# Side-chain swaps in a nanobody against a tail fiber assembly protein

The surface this nanobody covered was a patch of hydrophobic side chains on the target's β-strands, bordered by an acidic turn and short helices. The target was a tail fiber assembly protein from Enterobacterales, possibly a single domain of it. All structures and effects on binding described here came from computational prediction, with nothing measured.

Target: MKLTDENKRKPVITLHSIMEGSSSITQVFYDEDGDWQFFDSEIISETDYMVVGVNQIISVDNSLLFLPDMSLGEKVQRTSKSGGWEKF

Starting nanobody: QVQLQESGGGLVQPGGSLRLSCAASGSTFRIRAIGWYRQVPGKERELVATIFRRGIPAFADSARGRFTISRGNAKNTVYLQMNNLKPEDTAVYYCWSSVYEEGYSETWGQGTQVTVSS

Residues are numbered sequentially along each chain, without an antibody numbering scheme. At the start, binder L47, T50, F52, A58 and W96 covered the patch around target P11, I13 and V51, while binder R53 and R54 formed salt bridges with target D33. Each round was built on, and compared with, the best design so far, called the template. Swaps always refer to the binder.

1. E101L was predicted to be harmless, but no improvement. Neither glutamate nor leucine at this CDR3 position made lasting contact with the target, which probably explains why removing the charge mattered so little. The template stayed as it was.

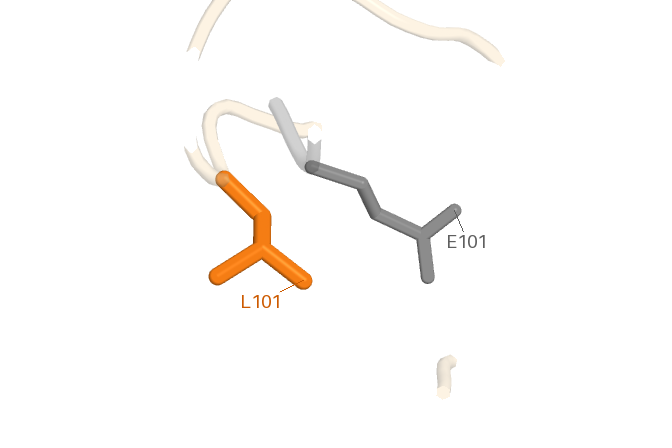
E101L has no target residue near enough to draw; close-ups show the old side chain in gray, the new in orange and target residues in blue. Here and below, any dashes link polar atoms that lie close in one sampled model; the text counts only contacts that most of the models share.

2. R32H was disfavored by the calculation and dropped. The CDR1 arginine had only grazed target D33, yet with histidine the complex could not be modelled reliably. Histidine is shorter and mostly neutral, so it may have lost an attraction to the acidic turn.

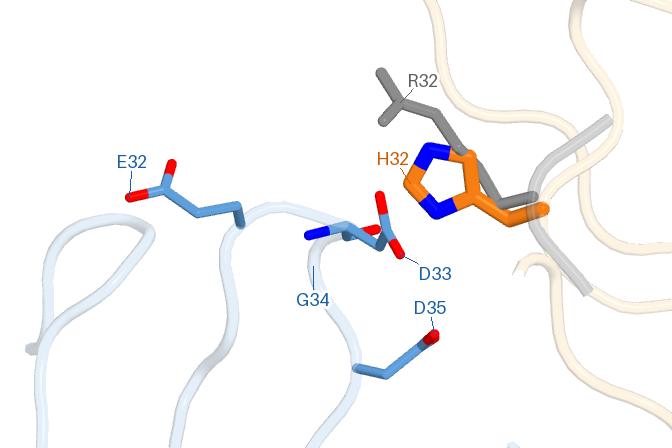
R32H is shown with target E32, D33, G34 and D35.

3. F52M, R54F and Y104N together were expected to give a much weaker binder and were discarded. In CDR2, F52 had rested against target P11, I13, D35 and V51, and R54 had paired with target D33; in CDR3, Y104 had lain against target K10. The variant had no dependable placement, and the loss could not be assigned to any one swap.

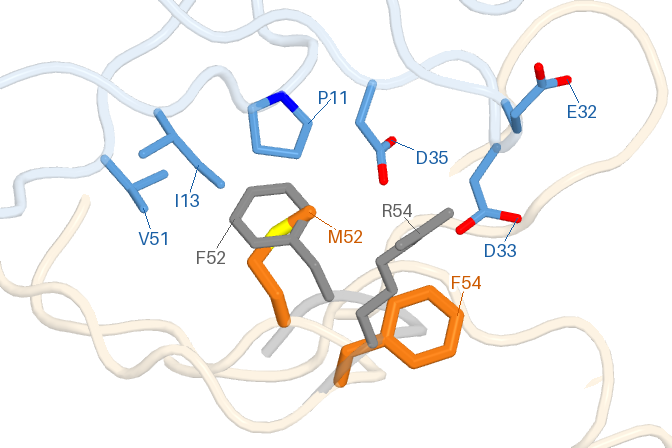
F52M and R54F are shown with target P11, I13, E32, D33, D35 and V51.

4. F52Y was predicted to be very harmful and was not kept. It added only a hydroxyl to the ring covering target P11, I13 and V51, but the binding arrangement became uncertain. A polar group may have been hard to accommodate there in this template.

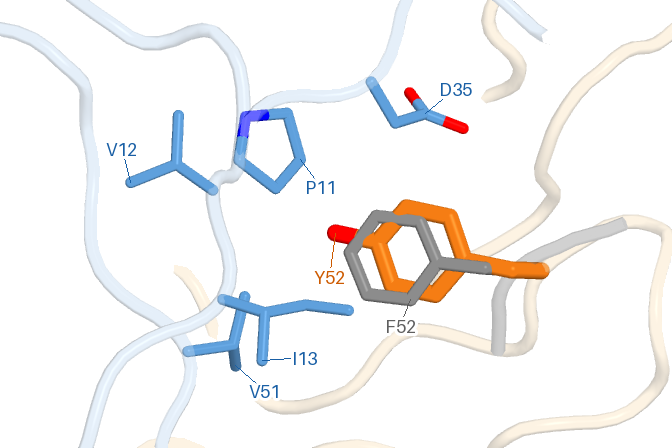
F52Y is shown with target P11, V12, I13, D35 and V51.

5. The calculation favored F59L, which became the template. Both residues made the same backbone-to-backbone hydrogen bond from CDR2 to target V51. That bond needs no particular side chain, so the contacts did not explain the gain.

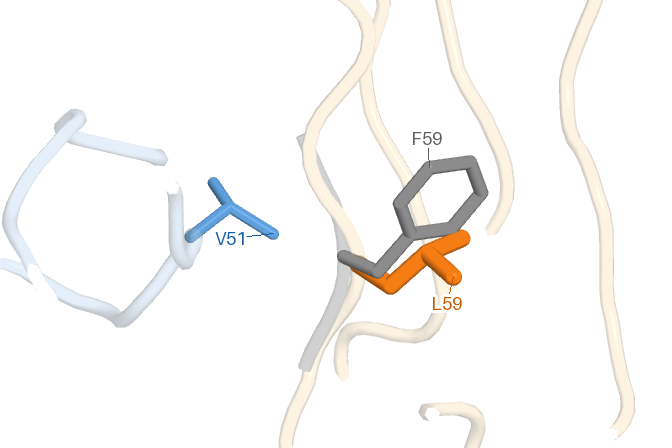
F59L is shown with target V51.

6. T50V, A58F and W96L were strongly disfavored as a group and left behind. Binder T50 and W96 had both touched target P11, and A58 had sat against target M50 and V51. No convincing complex emerged. Crowding at 58 or lost aromatic surface at 96 was plausible, but neither was tested alone.

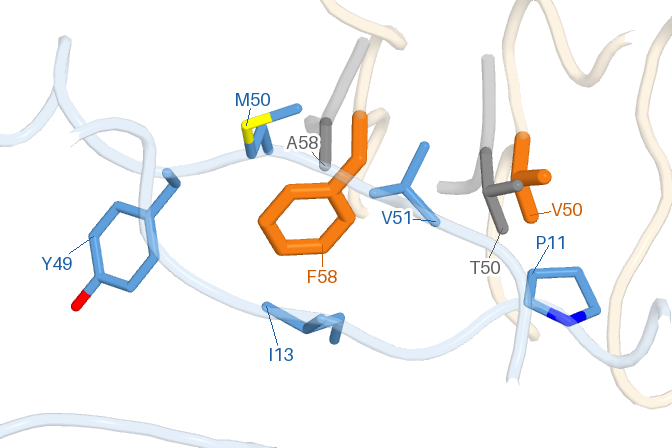
A58F and T50V are shown with target P11, I13, Y49, M50 and V51.

7. T50V, R54S and Y104F were predicted to be helpful together and were all carried forward. Valine, with a methyl in place of threonine's hydroxyl, kept target P11 and also reached V51, a sensible match for a nonpolar patch. R54 had by then only skimmed target D31, and serine only skimmed D33. At 104, the ring's contacts shifted from target K10 to D33 and G34. The credit could not be divided, though T50V evidently was not harmful in every combination.

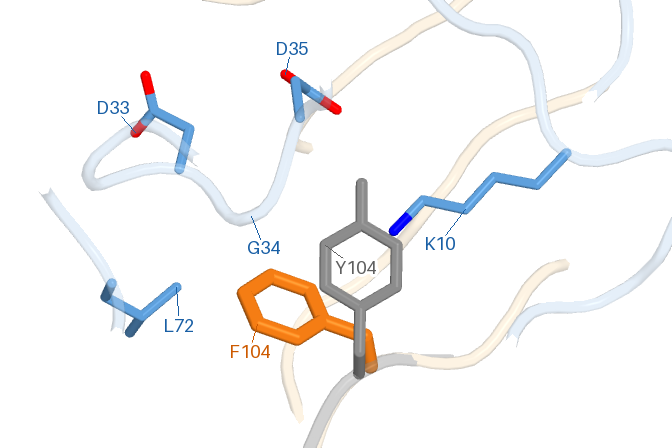
Y104F is shown with target K10, D33, G34, D35 and L72.

8. F52M, now alone, was expected to make a far weaker binder and was rejected. Methionine retained target I13 and D35 but lost P11, V12 and V51. A new contact between binder F104 and target L72 did not compensate. A flexible chain apparently could not replace the broad, rigid ring.

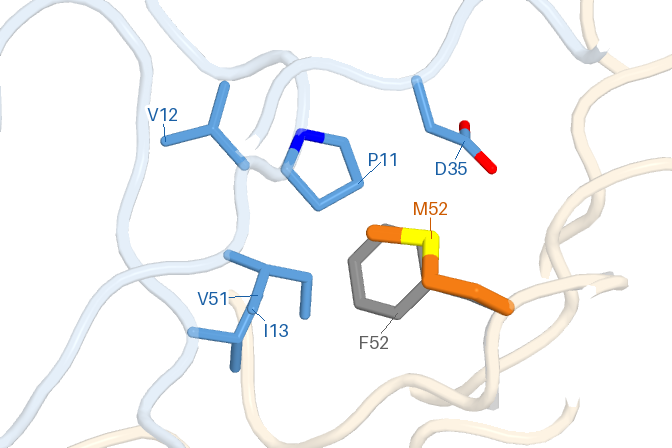
F52M is shown with target P11, V12, I13, D35 and V51.

9. W96P was heavily disfavored, so tryptophan stayed. Its ring, at the base of CDR3, had lain against target P11, and the proline variant could not be placed with confidence. Proline removes that surface and a backbone hydrogen-bond donor, so either the contact or the nanobody's own fold could have suffered.

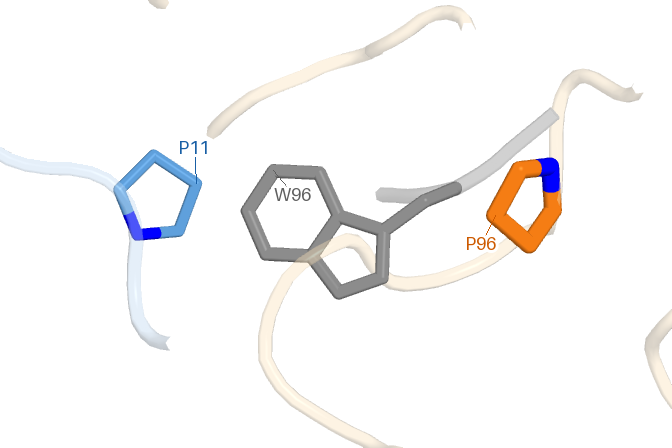
W96P is shown with target P11.

10. The prediction for V50R was severely harmful, and it was dropped. Valine had nestled against target P11 and V51, whereas arginine left the complex ill-defined. A long, charged side chain probably had neither room nor a partner where threonine and valine had both fitted.

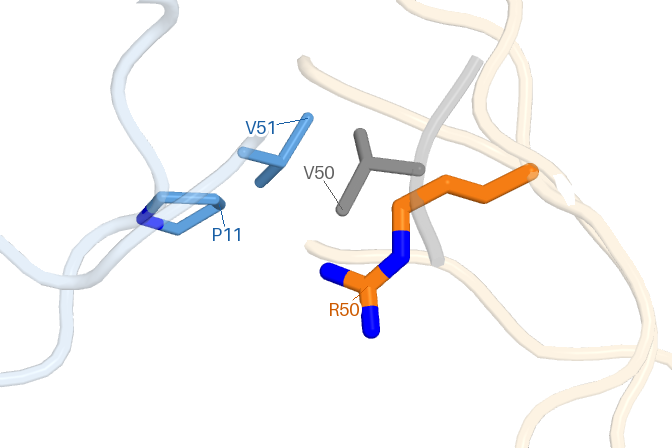
V50R is shown with target P11 and V51.

11. R32A was expected to be a weaker binder and was not adopted. In this template the arginine formed a salt bridge with target D33, while alanine merely brushed D33 and D35. Together with round 2, this suggested that the acidic turn rewarded a long, positive side chain.

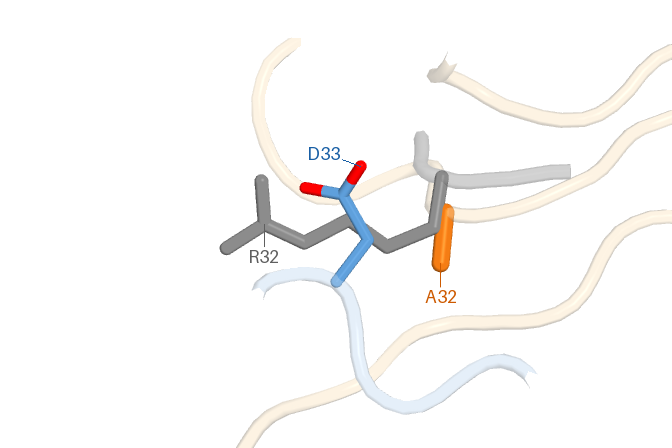
R32A is shown with target D33.

12. F52Y, tried on the newer template, was predicted to be harmless, though not enough to replace it. Tyrosine kept target I13 and D35 but lost P11, V12 and V51, and binder A58 lost target M50. These losses resembled methionine's, so contacts did not explain the milder outcome. The contrast with round 4 suggested that tolerance for tyrosine depended on the rest of the binder.

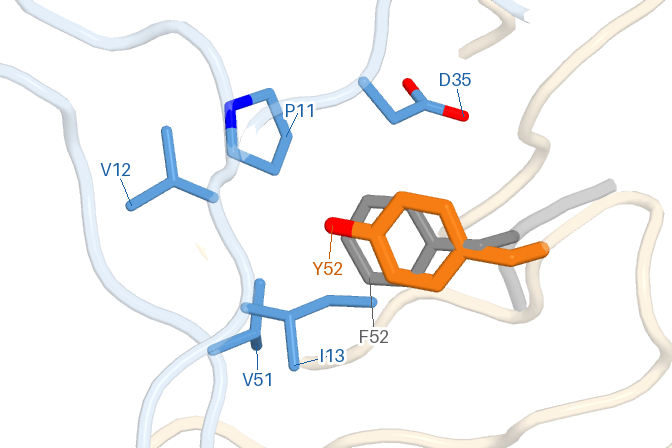
F52Y is shown with target P11, V12, I13, D35 and V51.

13. The calculation was indifferent to F104M, and phenylalanine remained. The ring had leaned on target D33 and G34, while methionine made only a glancing contact with D33. This CDR3 contact therefore seemed to contribute little.

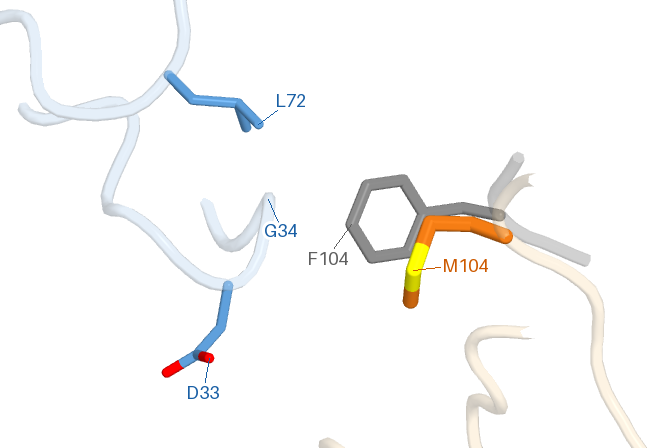
F104M is shown with target D33, G34 and L72.

14. F52V, S54H and L59M were predicted to be very harmful in combination and were discarded. F52 had spanned the hydrophobic patch, S54 had hardly met target D33, and L59 had bonded to target V51 through its backbone. The variant's position was unresolved. Losing the ring at 52 was the likeliest cause given round 8, but it was not isolated.

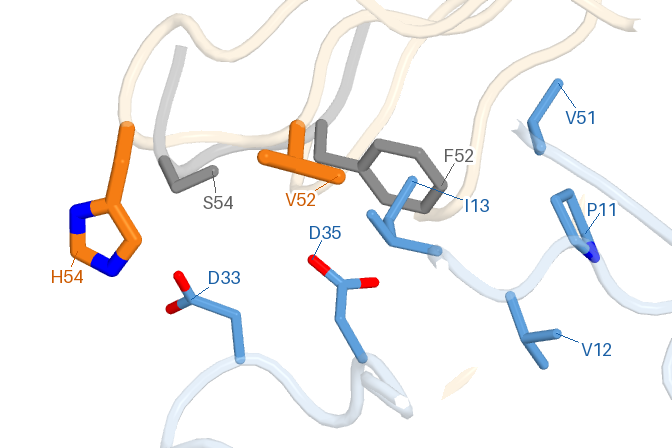
F52V and S54H are shown with target P11, V12, I13, D33, D35 and V51.

15. A much weaker binder was expected from V50H, R53K and A58Y, and none was kept. The swaps enlarged two small residues facing target P11, M50 and V51, and replaced an arginine that had a salt bridge to target D33. Crowding seemed plausible, since lysine preserves the charge, but without a trustworthy complex the cause stayed open.

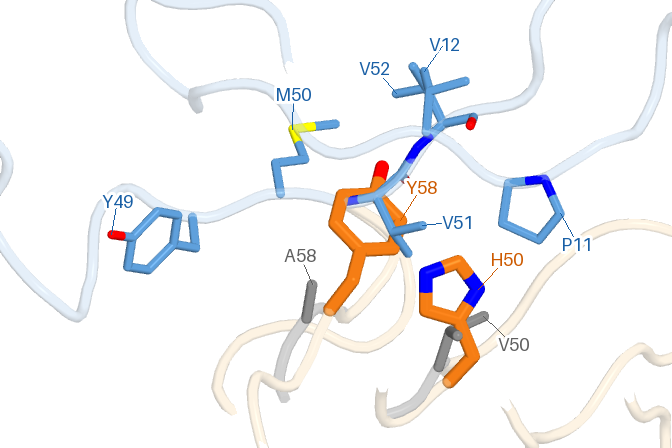
A58Y and V50H are shown with target P11, V12, Y49, M50, V51 and V52, with the variant laid onto the earlier design's pose.

16. L59E came out as harmless in the prediction, leaving the template unchanged. The backbone hydrogen bond to target V51 survived, and binder R64 gained one to target H16 with no net benefit. Tolerance of a charge here fitted a contact made through the main chain.

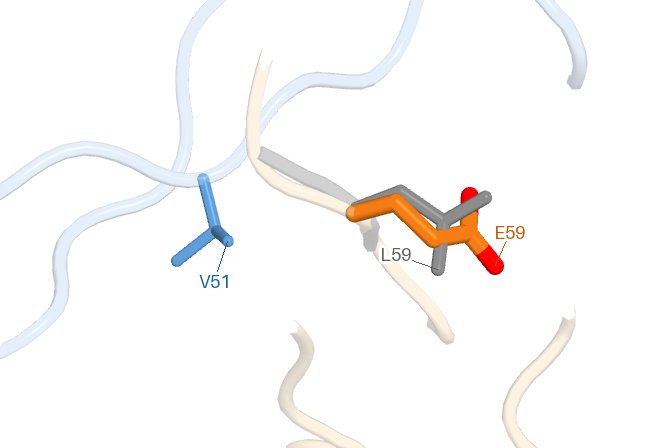
L59E is shown with target V51.

17. The calculation strongly disfavored V50T, I56L and A58S, which were set aside. Binder V50 had contacted target P11 and V51, I56 target Y49, and A58 target M50 and V51. The variant found no reliable fit. Added hydroxyls and altered branching may have spoiled the nonpolar packing, although threonine at 50 had been workable at the start.

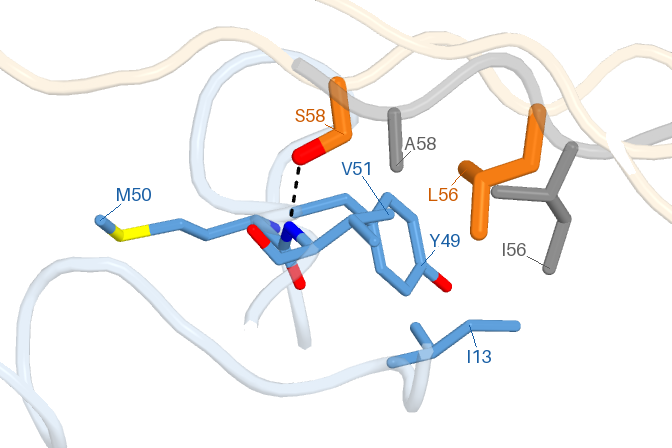
A58S and I56L are shown with target I13, Y49, M50 and V51.

18. P57R was expected to be a much stronger binder and became the template. The CDR2 proline had made no persistent contact, whereas arginine formed a salt bridge with target E46, on a helix beside the patch. The new charge pair probably accounted for the gain, though removing proline may also have relaxed the loop.

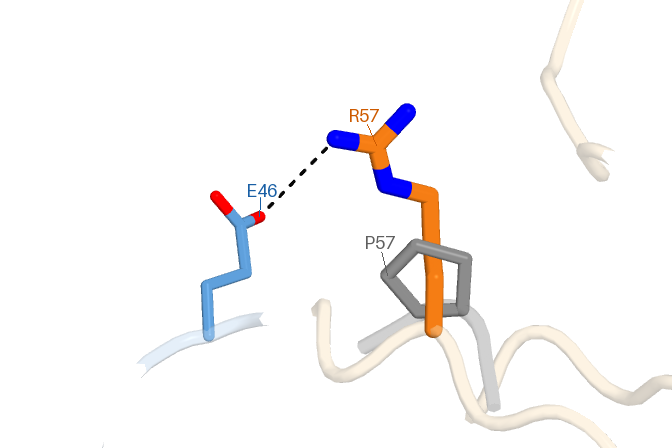
P57R is shown with target E46.

The best design was that of round 18, carrying T50V, R54S, P57R, F59L and Y104F. It had a confidently modelled interface and was predicted to bind far better than the start.

Final nanobody: QVQLQESGGGLVQPGGSLRLSCAASGSTFRIRAIGWYRQVPGKERELVAVIFRSGIRALADSARGRFTISRGNAKNTVYLQMNNLKPEDTAVYYCWSSVYEEGFSETWGQGTQVTVSS

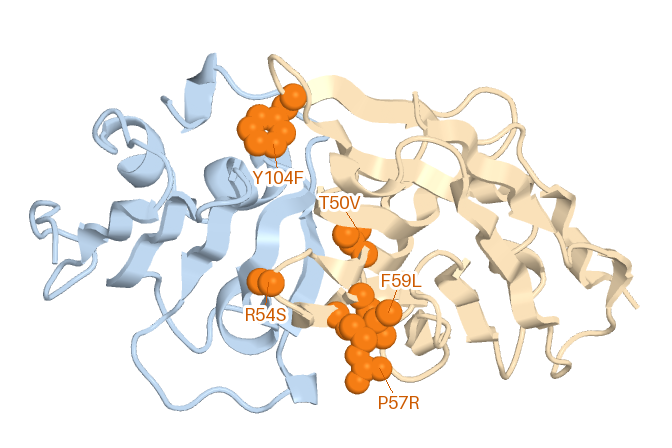
The final complex is shown with the target in pale blue, the binder in pale orange and the side chains that differ from the start as orange spheres.

The predictions favored close nonpolar cover of target P11, I13 and V51: phenylalanine at binder 52, a small residue such as valine at 50, and tryptophan at 96. Alanine at 58 and isoleucine at 56 also belonged to this face, though they were changed only within disfavored groups. Around it, the calculation favored arginine at 57 for target E46 and at 32 for target D33, which R53 also engaged. Position 59 supplied a backbone hydrogen bond, with leucine preferred to phenylalanine and glutamate tolerated. Framework Y37, L47, D61 and R64 made contacts but were never varied, while 101 and 104 each accepted a substitution. The swaps to avoid, by these predictions, were a long charged residue at 50, loss of the aromatic ring at 52, proline at 96 and loss of the arginine at 32. Tyrosine at 52 was at best neutral.